# A nanobody against a bacterial addiction module protein

This site posed a problem of mixed chemistry. Its helices set nonpolar side chains, which favor burial, beside charged ones, which need water or a polar partner, and a loop lay at one edge. The target was an addiction module protein from Gammaproteobacteria, possibly a single domain. All structures and binding outcomes here were computed, and none was measured.

Target: MKTLENYPIVELKLIYHLLSAQVPLHPELIESELLRDIQSCLLHQAMIEGIEVSTHEAWTEWLIRK

Starting nanobody: QVQLQESGGGLVQAGDSLRLSCAASGRTFSIFSVGWFRQAPGKEREFVAGIVLYFGMTHYADFVKGRFTISRDNVKNTVYLQMNSLKPEDTAVYYCAASPLMGRLSDPEKYDYWGQGTQVTVSS

In silico complex, binder last:
């Protein structure tokens, strides 16, 4: 069975960015365990890259960066 | 790490208002959501109100019935709980909690950081 860590970071970024943008229309996404796990994986990856995720804008810029 | 400090509690009369503050310090940019919980003596901790900071989305426990409002000041890294029309049943220690991740706001297990609490006492 694959885990989230086995998927390319570029794919996780795209999925998270697109789904999080839908939260205002689909507020139940806040409770998604899958989306929470993707968020956790991406935050860990940002920390490994030494990215200072200090604002919403910095986080979004990191997400859309290839 | 994140540290949370509640303030604004005290002794008031039924019908009065209080505003609680939850000041965050440390790595505050890692906070996705904040929740307020309360615990009366001999009772389990219960959810009061929560806010998803990124989206500004709020959720309230049913017993609030529009009496309480959660809000934020991103410049001060502070979340507020405005409590109006207080009742003796609102007497409790009030805690703020924070999570770096999404999750059900009413679930205390979704929060990684907790304040030490502030006492609110409402006399009849």

Numbering runs sequentially along each chain and follows no antibody scheme. Each step made replacements in the template, the best nanobody so far, and was compared with it.

At the outset, Met102 in the binder's CDR3 loop lay among the target's Tyr16, Ile30, Leu35 and Arg36. CDR2 covered the target's Val23, Pro24 and Pro27, while CDR1 reached its Val53 and Ser54.

## The surface around the target's Ile30

The first step, Phe29Leu in CDR1 with Gly103Ile in CDR3, was predicted to impair binding severely. Phe29 had rested against the target's Val53 and Ser54, and the backbone of Gly103 had hydrogen-bonded to that of the target's Ile30. The variant could not be placed reliably. A branched side chain may have crowded that close backbone approach, although neither replacement was tested alone.

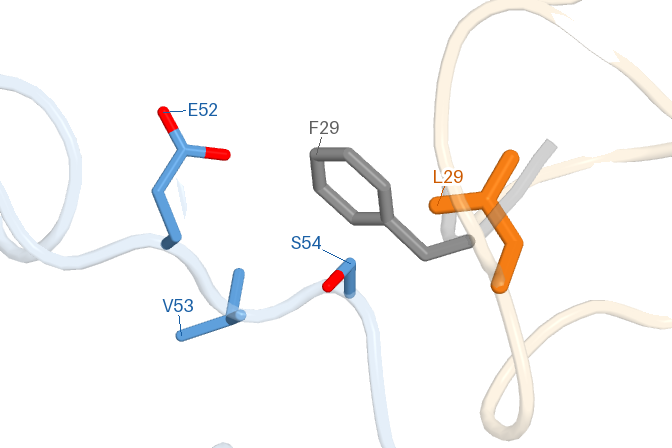
Phe29Leu beside the target's Glu52, Val53 and Ser54, with the old side chain gray, the new one orange and target residues blue. Each close-up shows one of several predicted models, with close polar atoms joined by dashes; the discussion ignores those that don't recur across predictions.

Phe55Trp with Met57Trp, both in CDR2, was inferior by the score. The original pair had covered the target's Val23, Pro24, Pro27 and Ile30. In a shifted pose, Trp55 only grazed the target's Tyr16, Trp57 moved onto Ser20, Val23 and Pro24, and the binder's Phe32 and Met102 lost Ile30. The paired indoles were probably too bulky for the original fit.

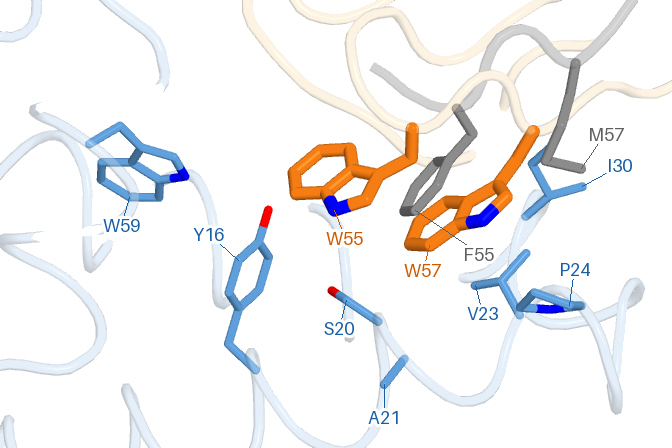
Phe55Trp and Met57Trp with the target's Tyr16, Ser20, Val23, Pro24 and Ile30.

A variant carrying Phe55Gln and Met57Ile was predicted to bind more weakly. Gln55 gave up the target's Ile30, Ile57 gave up its Pro27, and the binder's Tyr54 lost a hydrogen bond to the target's His56. A polar amide and a shorter branched chain plausibly covered this nonpolar patch less well.

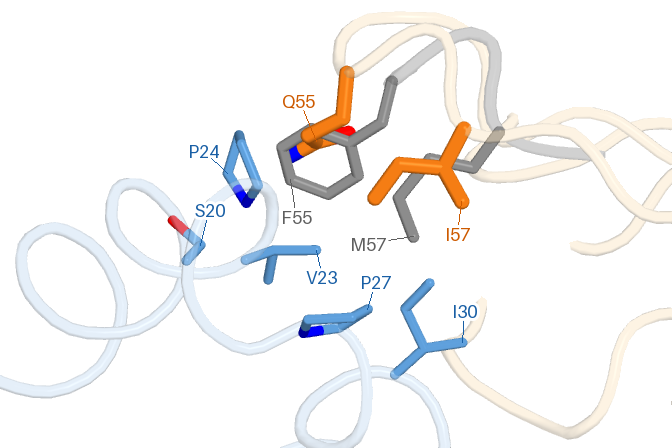
Phe55Gln and Met57Ile with the target's Val23, Pro24, Pro27 and Ile30.

Combining Phe29Leu with Phe32Ala in CDR1 was predicted to impair binding greatly. This removed the rings that had met the target's Val53, Ser54 and Ile30, and no dependable pose emerged. Alanine may have left a gap at the interface or within CDR1.

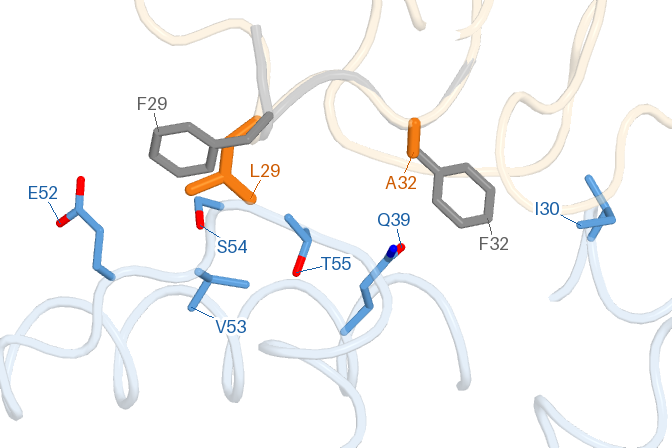
Phe29Leu and Phe32Ala, laid onto the template's pose, with the target's Ile30, Val53 and Ser54.

## CDR3 and the helical face

Pro100Ala with Leu101Val gave a design inferior by the score. Position 100 still only brushed the target's Gln39 and Leu43, and Val101 kept leucine's partners, Arg36, Gln39 and Ser40. However, the binder's Met102 lost its backbone hydrogen bond to the target's Arg36, and Phe55 and Met57 left Ile30. The smaller residues may have altered how the nanobody was seated.

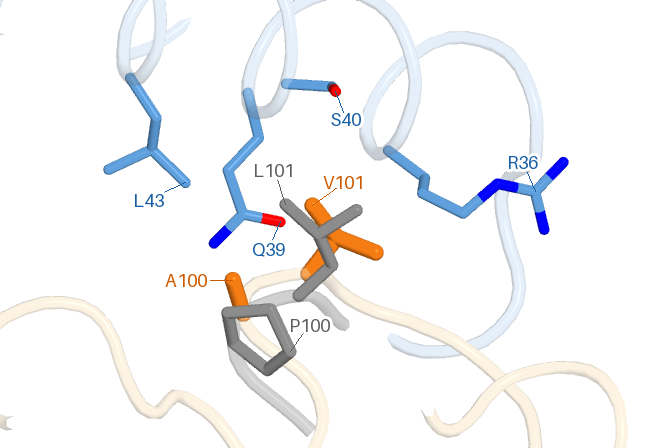
Pro100Ala and Leu101Val with the target's Arg36, Gln39, Ser40 and Leu43.

Enlarging CDR3 through Leu101Phe and Met102Phe was predicted to impair binding. Phe101 met the same target residues as leucine, while Phe102 kept methionine's contacts and extended to the target's Val23, Leu29 and Gln39. The contacts did not explain the decline, though rigid rings may have fitted less comfortably than flexible chains.

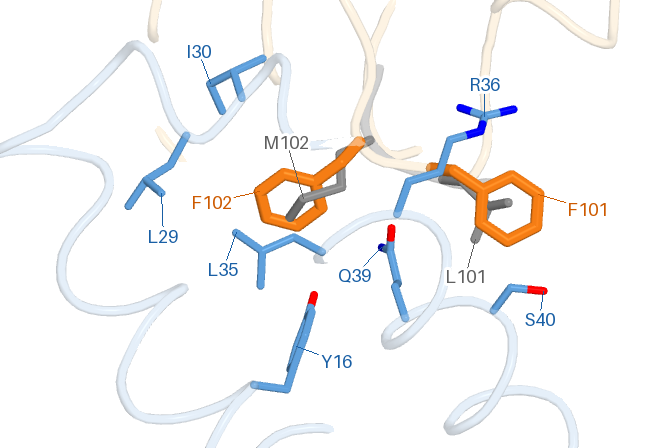
Leu101Phe and Met102Phe with the target's Tyr16, Leu29, Ile30, Leu35, Arg36 and Gln39.

With Tyr54Val in CDR2 and Arg104Tyr in CDR3, the nanobody was predicted to bind far more weakly. Valine could not reproduce the hydrogen bond from Tyr54 to the target's His56, nor tyrosine the salt bridge from Arg104 to its Glu31. The pose became too uncertain to apportion the loss.

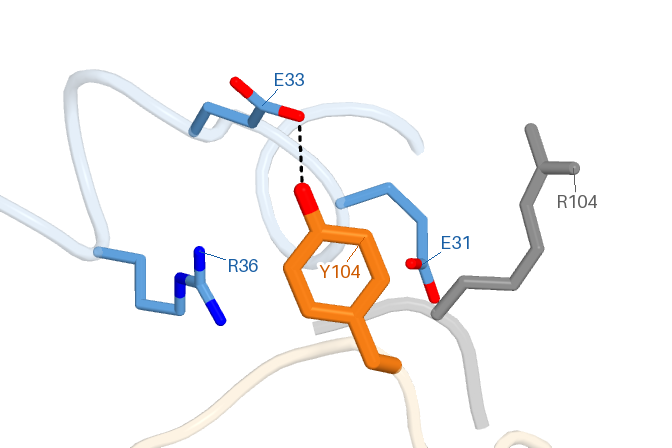
Arg104Tyr with the target's Glu31, Glu33 and Arg36.

## CDR1 and the target's loop

Arg27Val with Phe29Ile was predicted to improve binding, and this variant became the template. Position 27 had no persistent partner before or after, and Ile29 gave up phenylalanine's contacts. Instead, the binder's Thr28 and Ile31 settled against the target's Ser54, and Ser30 hydrogen-bonded to that residue's backbone. The benefit seemed indirect, arising from a rearranged CDR1.

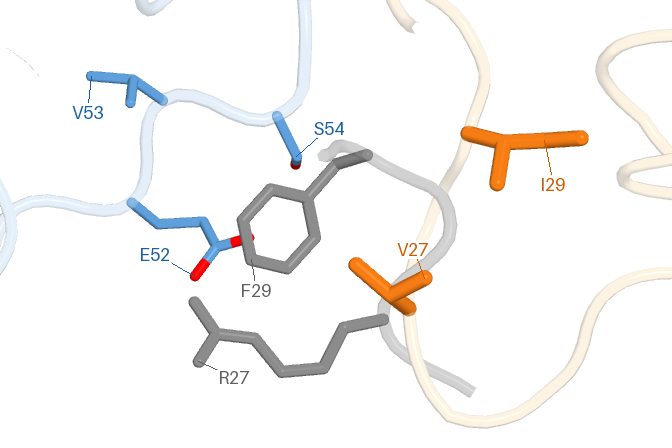
Arg27Val and Phe29Ile with the target's Glu52, Val53 and Ser54.

The next step, Ile29Tyr with Pro100Leu, was superior by the score and was carried forward. Where isoleucine had found no partner, Tyr29 lay against the target's Leu43, Met47 and Val53 and hydrogen-bonded to the backbone of Ile51. The binder's Thr28 now paired backbone to backbone with the target's Val53 and Ser54, replacing the previous step's contacts with Ser54. Leu100 kept what proline had made in this template, a backbone bond to the target's Gln39 and contact with Leu43. Tyrosine, offering a nonpolar ring and a polar tip, was thus the likelier contributor.

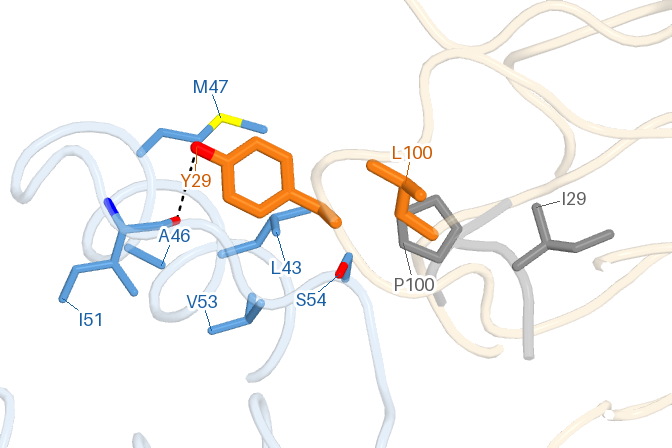
Ile29Tyr and Pro100Leu, with the old binder laid onto the new pose, beside the target's Leu43, Met47, Ile51 and Val53.

Tyr29Lys with Phe32Leu was far inferior by the score. Tyr29 had occupied the patch around the target's Met47, and Phe32 had touched its Ile30. The variant yielded no trustworthy pose. A charge would probably be costly on that nonpolar patch, but losing the ring at 32 may also have mattered.

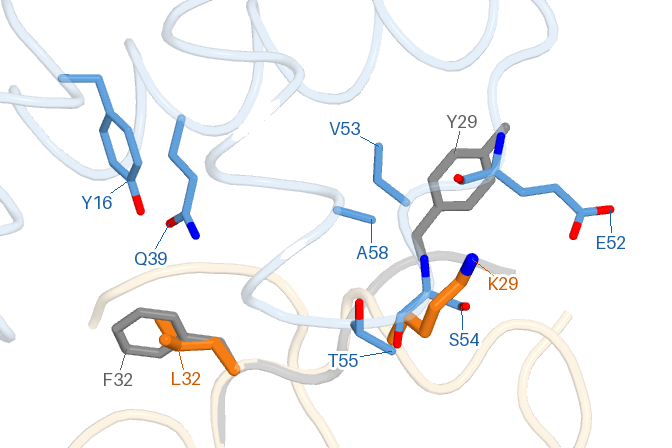
Tyr29Lys and Phe32Leu, laid onto the template's pose, with the target's Tyr16, Gln39, Val53 and Ser54.

## Polar neighbors of the nonpolar patches

Tyr54Glu with Lys110Asn left predicted binding essentially unchanged, so the template was retained. Glu54 preserved tyrosine's contact with the target's His56 and added a hydrogen bond. In CDR3, Asn110 gave up lysine's salt bridge to the target's Glu33 but hydrogen-bonded to its Arg36. Either the effects cancelled or both positions were tolerant.

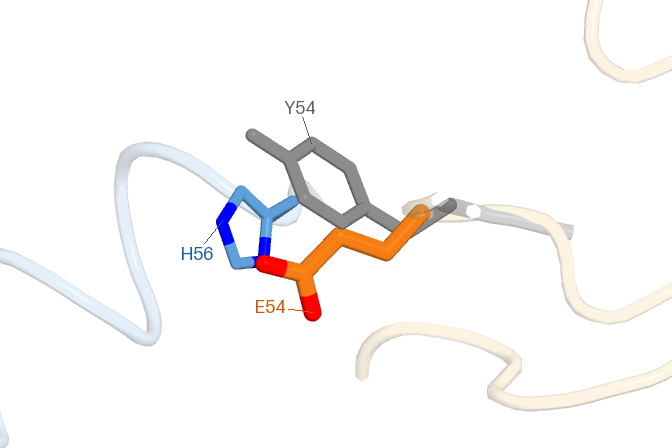
Tyr54Glu with the target's His56.

Together, Tyr29Arg, Ser30Thr and Gly103Leu were predicted to impair binding sharply. Arg29 merely skimmed the target's Leu43 and Val53, and the binder's Thr28 lost its backbone pairing. Leu103 lacked glycine's backbone bond to the target's Ile30, again suggesting little room for a bulky side chain there. Thr30 gained a hydrogen bond to the target's His56, which evidently did not compensate.

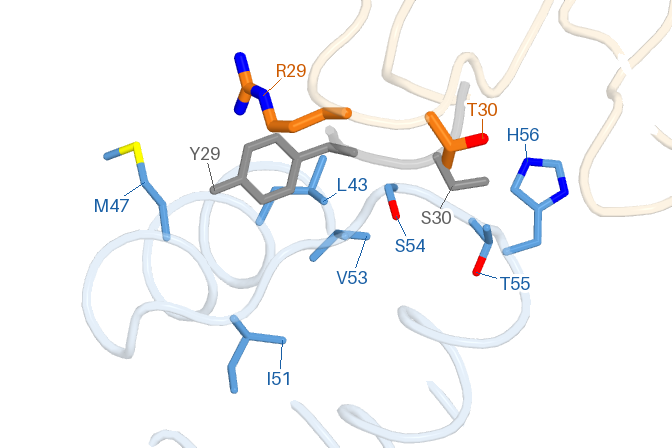
Tyr29Arg and Ser30Thr with the target's Leu43, Met47, Val53, Thr55 and His56.

The variant with Phe32Tyr, Ser33Lys and Leu53Met was predicted to bind more tightly and became the template. Tyr32 traded phenylalanine's contact with the target's Ile30 for glancing ones, and position 53 in CDR2 remained without a partner. Lys33, replacing an unengaged serine, brought a positive charge near the target's Arg36, normally an unfavorable arrangement. The binder's Met57 gained contact with the target's Ile30 as Val52 lost it. These contacts offered no clear explanation for the improvement.

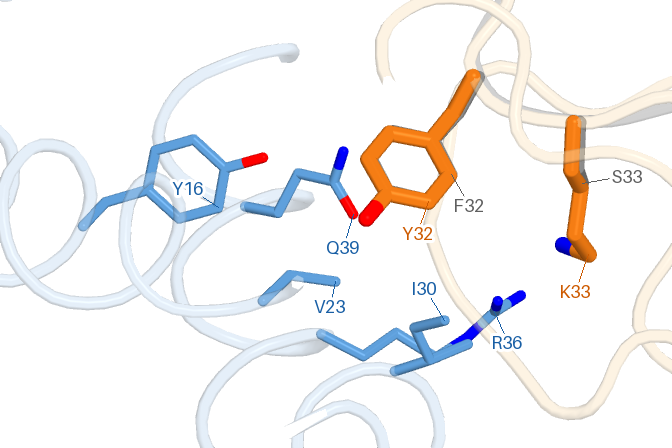
Phe32Tyr and Ser33Lys with the target's Tyr16, Val23, Ile30, Gln39 and Arg36.

## The target's Ser40 to His56 segment

Tyr29Ser, Tyr54Phe and Leu101Phe produced a design far inferior by the score. Serine abandoned tyrosine's contacts with the target's Leu43, Ala46, Met47 and Ile51, and the binder's Thr28 again lost its backbone pairing. Phe54 stayed against the target's His56, while Phe101 exchanged Gln39 for Leu43. The vacated patch was a likely cause, though Phe101 may have contributed.

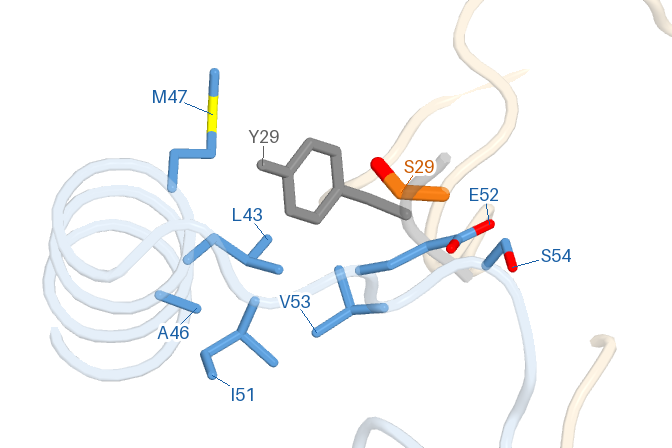
Tyr29Ser with the target's Leu43, Ala46, Met47, Ile51 and Val53.

Weaker binding was also predicted for Tyr29Thr with Tyr54Trp. Of tyrosine's target partners, Thr29 kept only Val53, and the binder's Thr28 lost its backbone bond to that residue. Trp54 still met the target's His56. A hydroxyl on a short side chain apparently could not substitute for one carried on a ring.

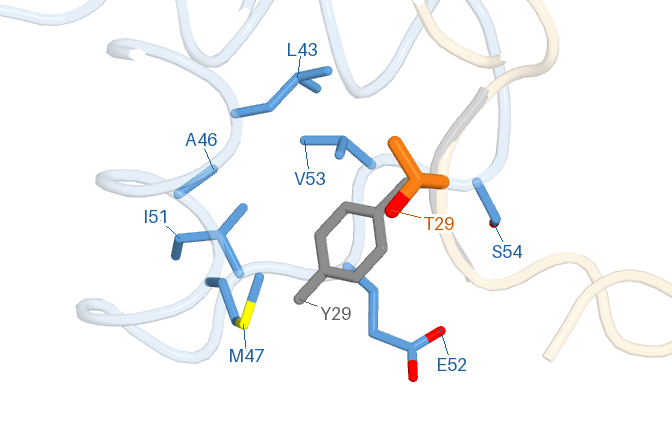
Tyr29Thr with the target's Leu43, Met47, Ile51 and Val53.

Ser30Asn, Phe55Tyr and Arg104Thr were about level with the template by the score and were not adopted. Asn30 and Tyr55 added hydrogen bonds to the target's backbone at His56 and Ser20, respectively. Thr104 still touched the target's Glu31 but lost the salt bridge. Gains and losses may have balanced, or these bonds may have been worth little against competing water.

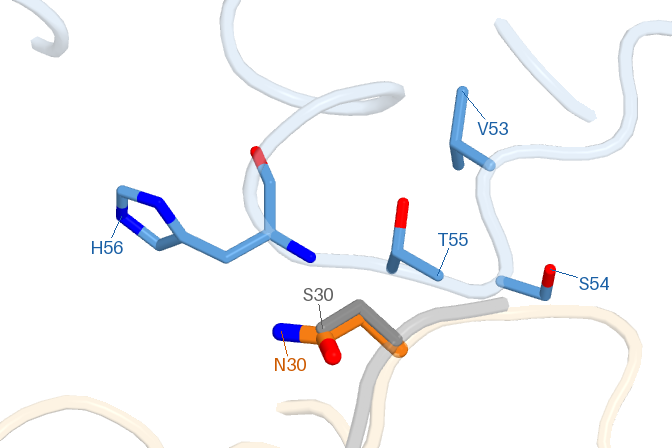
Ser30Asn with the target's Val53, Ser54, Thr55 and His56.

Val52Met with Leu101Phe was predicted to bind much more weakly. In CDR2, Met52 reached the target's Val23 and Ile30, where valine had only grazed Ile30, but the binder's Met57 lost Pro27 and Ile30. Likewise, Phe101 left the target's Gln39 for Leu43, and the binder's Leu100 lost Leu43. Each larger side chain seemed to displace a neighbor.

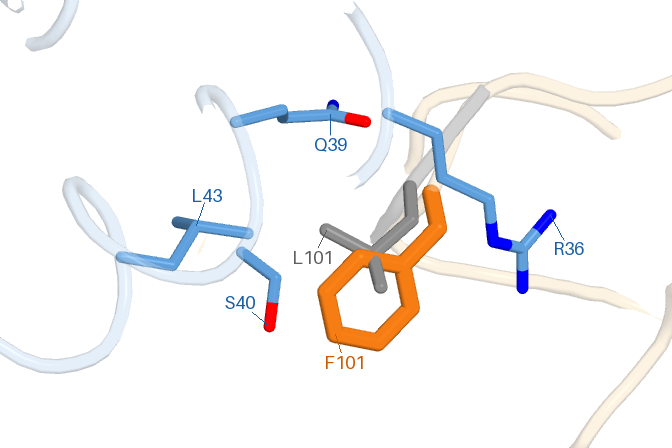
Leu101Phe with the target's Arg36, Gln39, Ser40 and Leu43.

## What the site favored

The best design carried Arg27Val, Phe29Tyr, Phe32Tyr, Ser33Lys, Leu53Met and Pro100Leu. It was far superior to the starting nanobody by the score, and its interface was modelled with confidence.

Final nanobody: QVQLQESGGGLVQAGDSLRLSCAASGVTYSIYKVGWFRQAPGKEREFVAGIVMYFGMTHYADFVKGRFTISRDNVKNTVYLQMNSLKPEDTAVYYCAASLLMGRLSDPEKYDYWGQGTQVTVSS

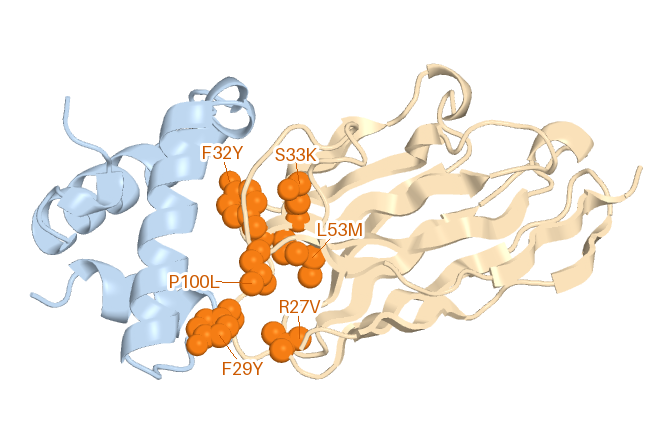
The whole final complex, with the target pale blue, the binder pale orange and side chains that differ from the start shown as orange spheres.

Since replacements always came in groups, preferences at single positions remained inferences. In CDR1, the predictions favored tyrosine at 29, with its ring on the target's Leu43, Ala46, Met47 and Val53 and a hydrogen bond to Ile51. Beside it, the binder's Thr28 and Ser30 paired with the backbone of the target's loop. An aromatic residue was favored at 32.

In CDR3, they favored leucine at 101, flexible methionine at 102 and glycine at 103, whose backbone met the target's Ile30. In CDR2, phenylalanine or perhaps tyrosine at 55, with methionine at 57, suited the target's patch around Val23 and Pro24. The binder's position 54 and the salt bridges from Arg104 and Lys110 appeared more negotiable, as some polar alternatives came at no net predicted cost.

The predictions disfavored charged or small polar residues at 29, bulky side chains at 103, paired tryptophans at 55 and 57, and phenylalanine at 101. Added bulk was a poor bargain wherever it appeared to push a neighboring residue off the target.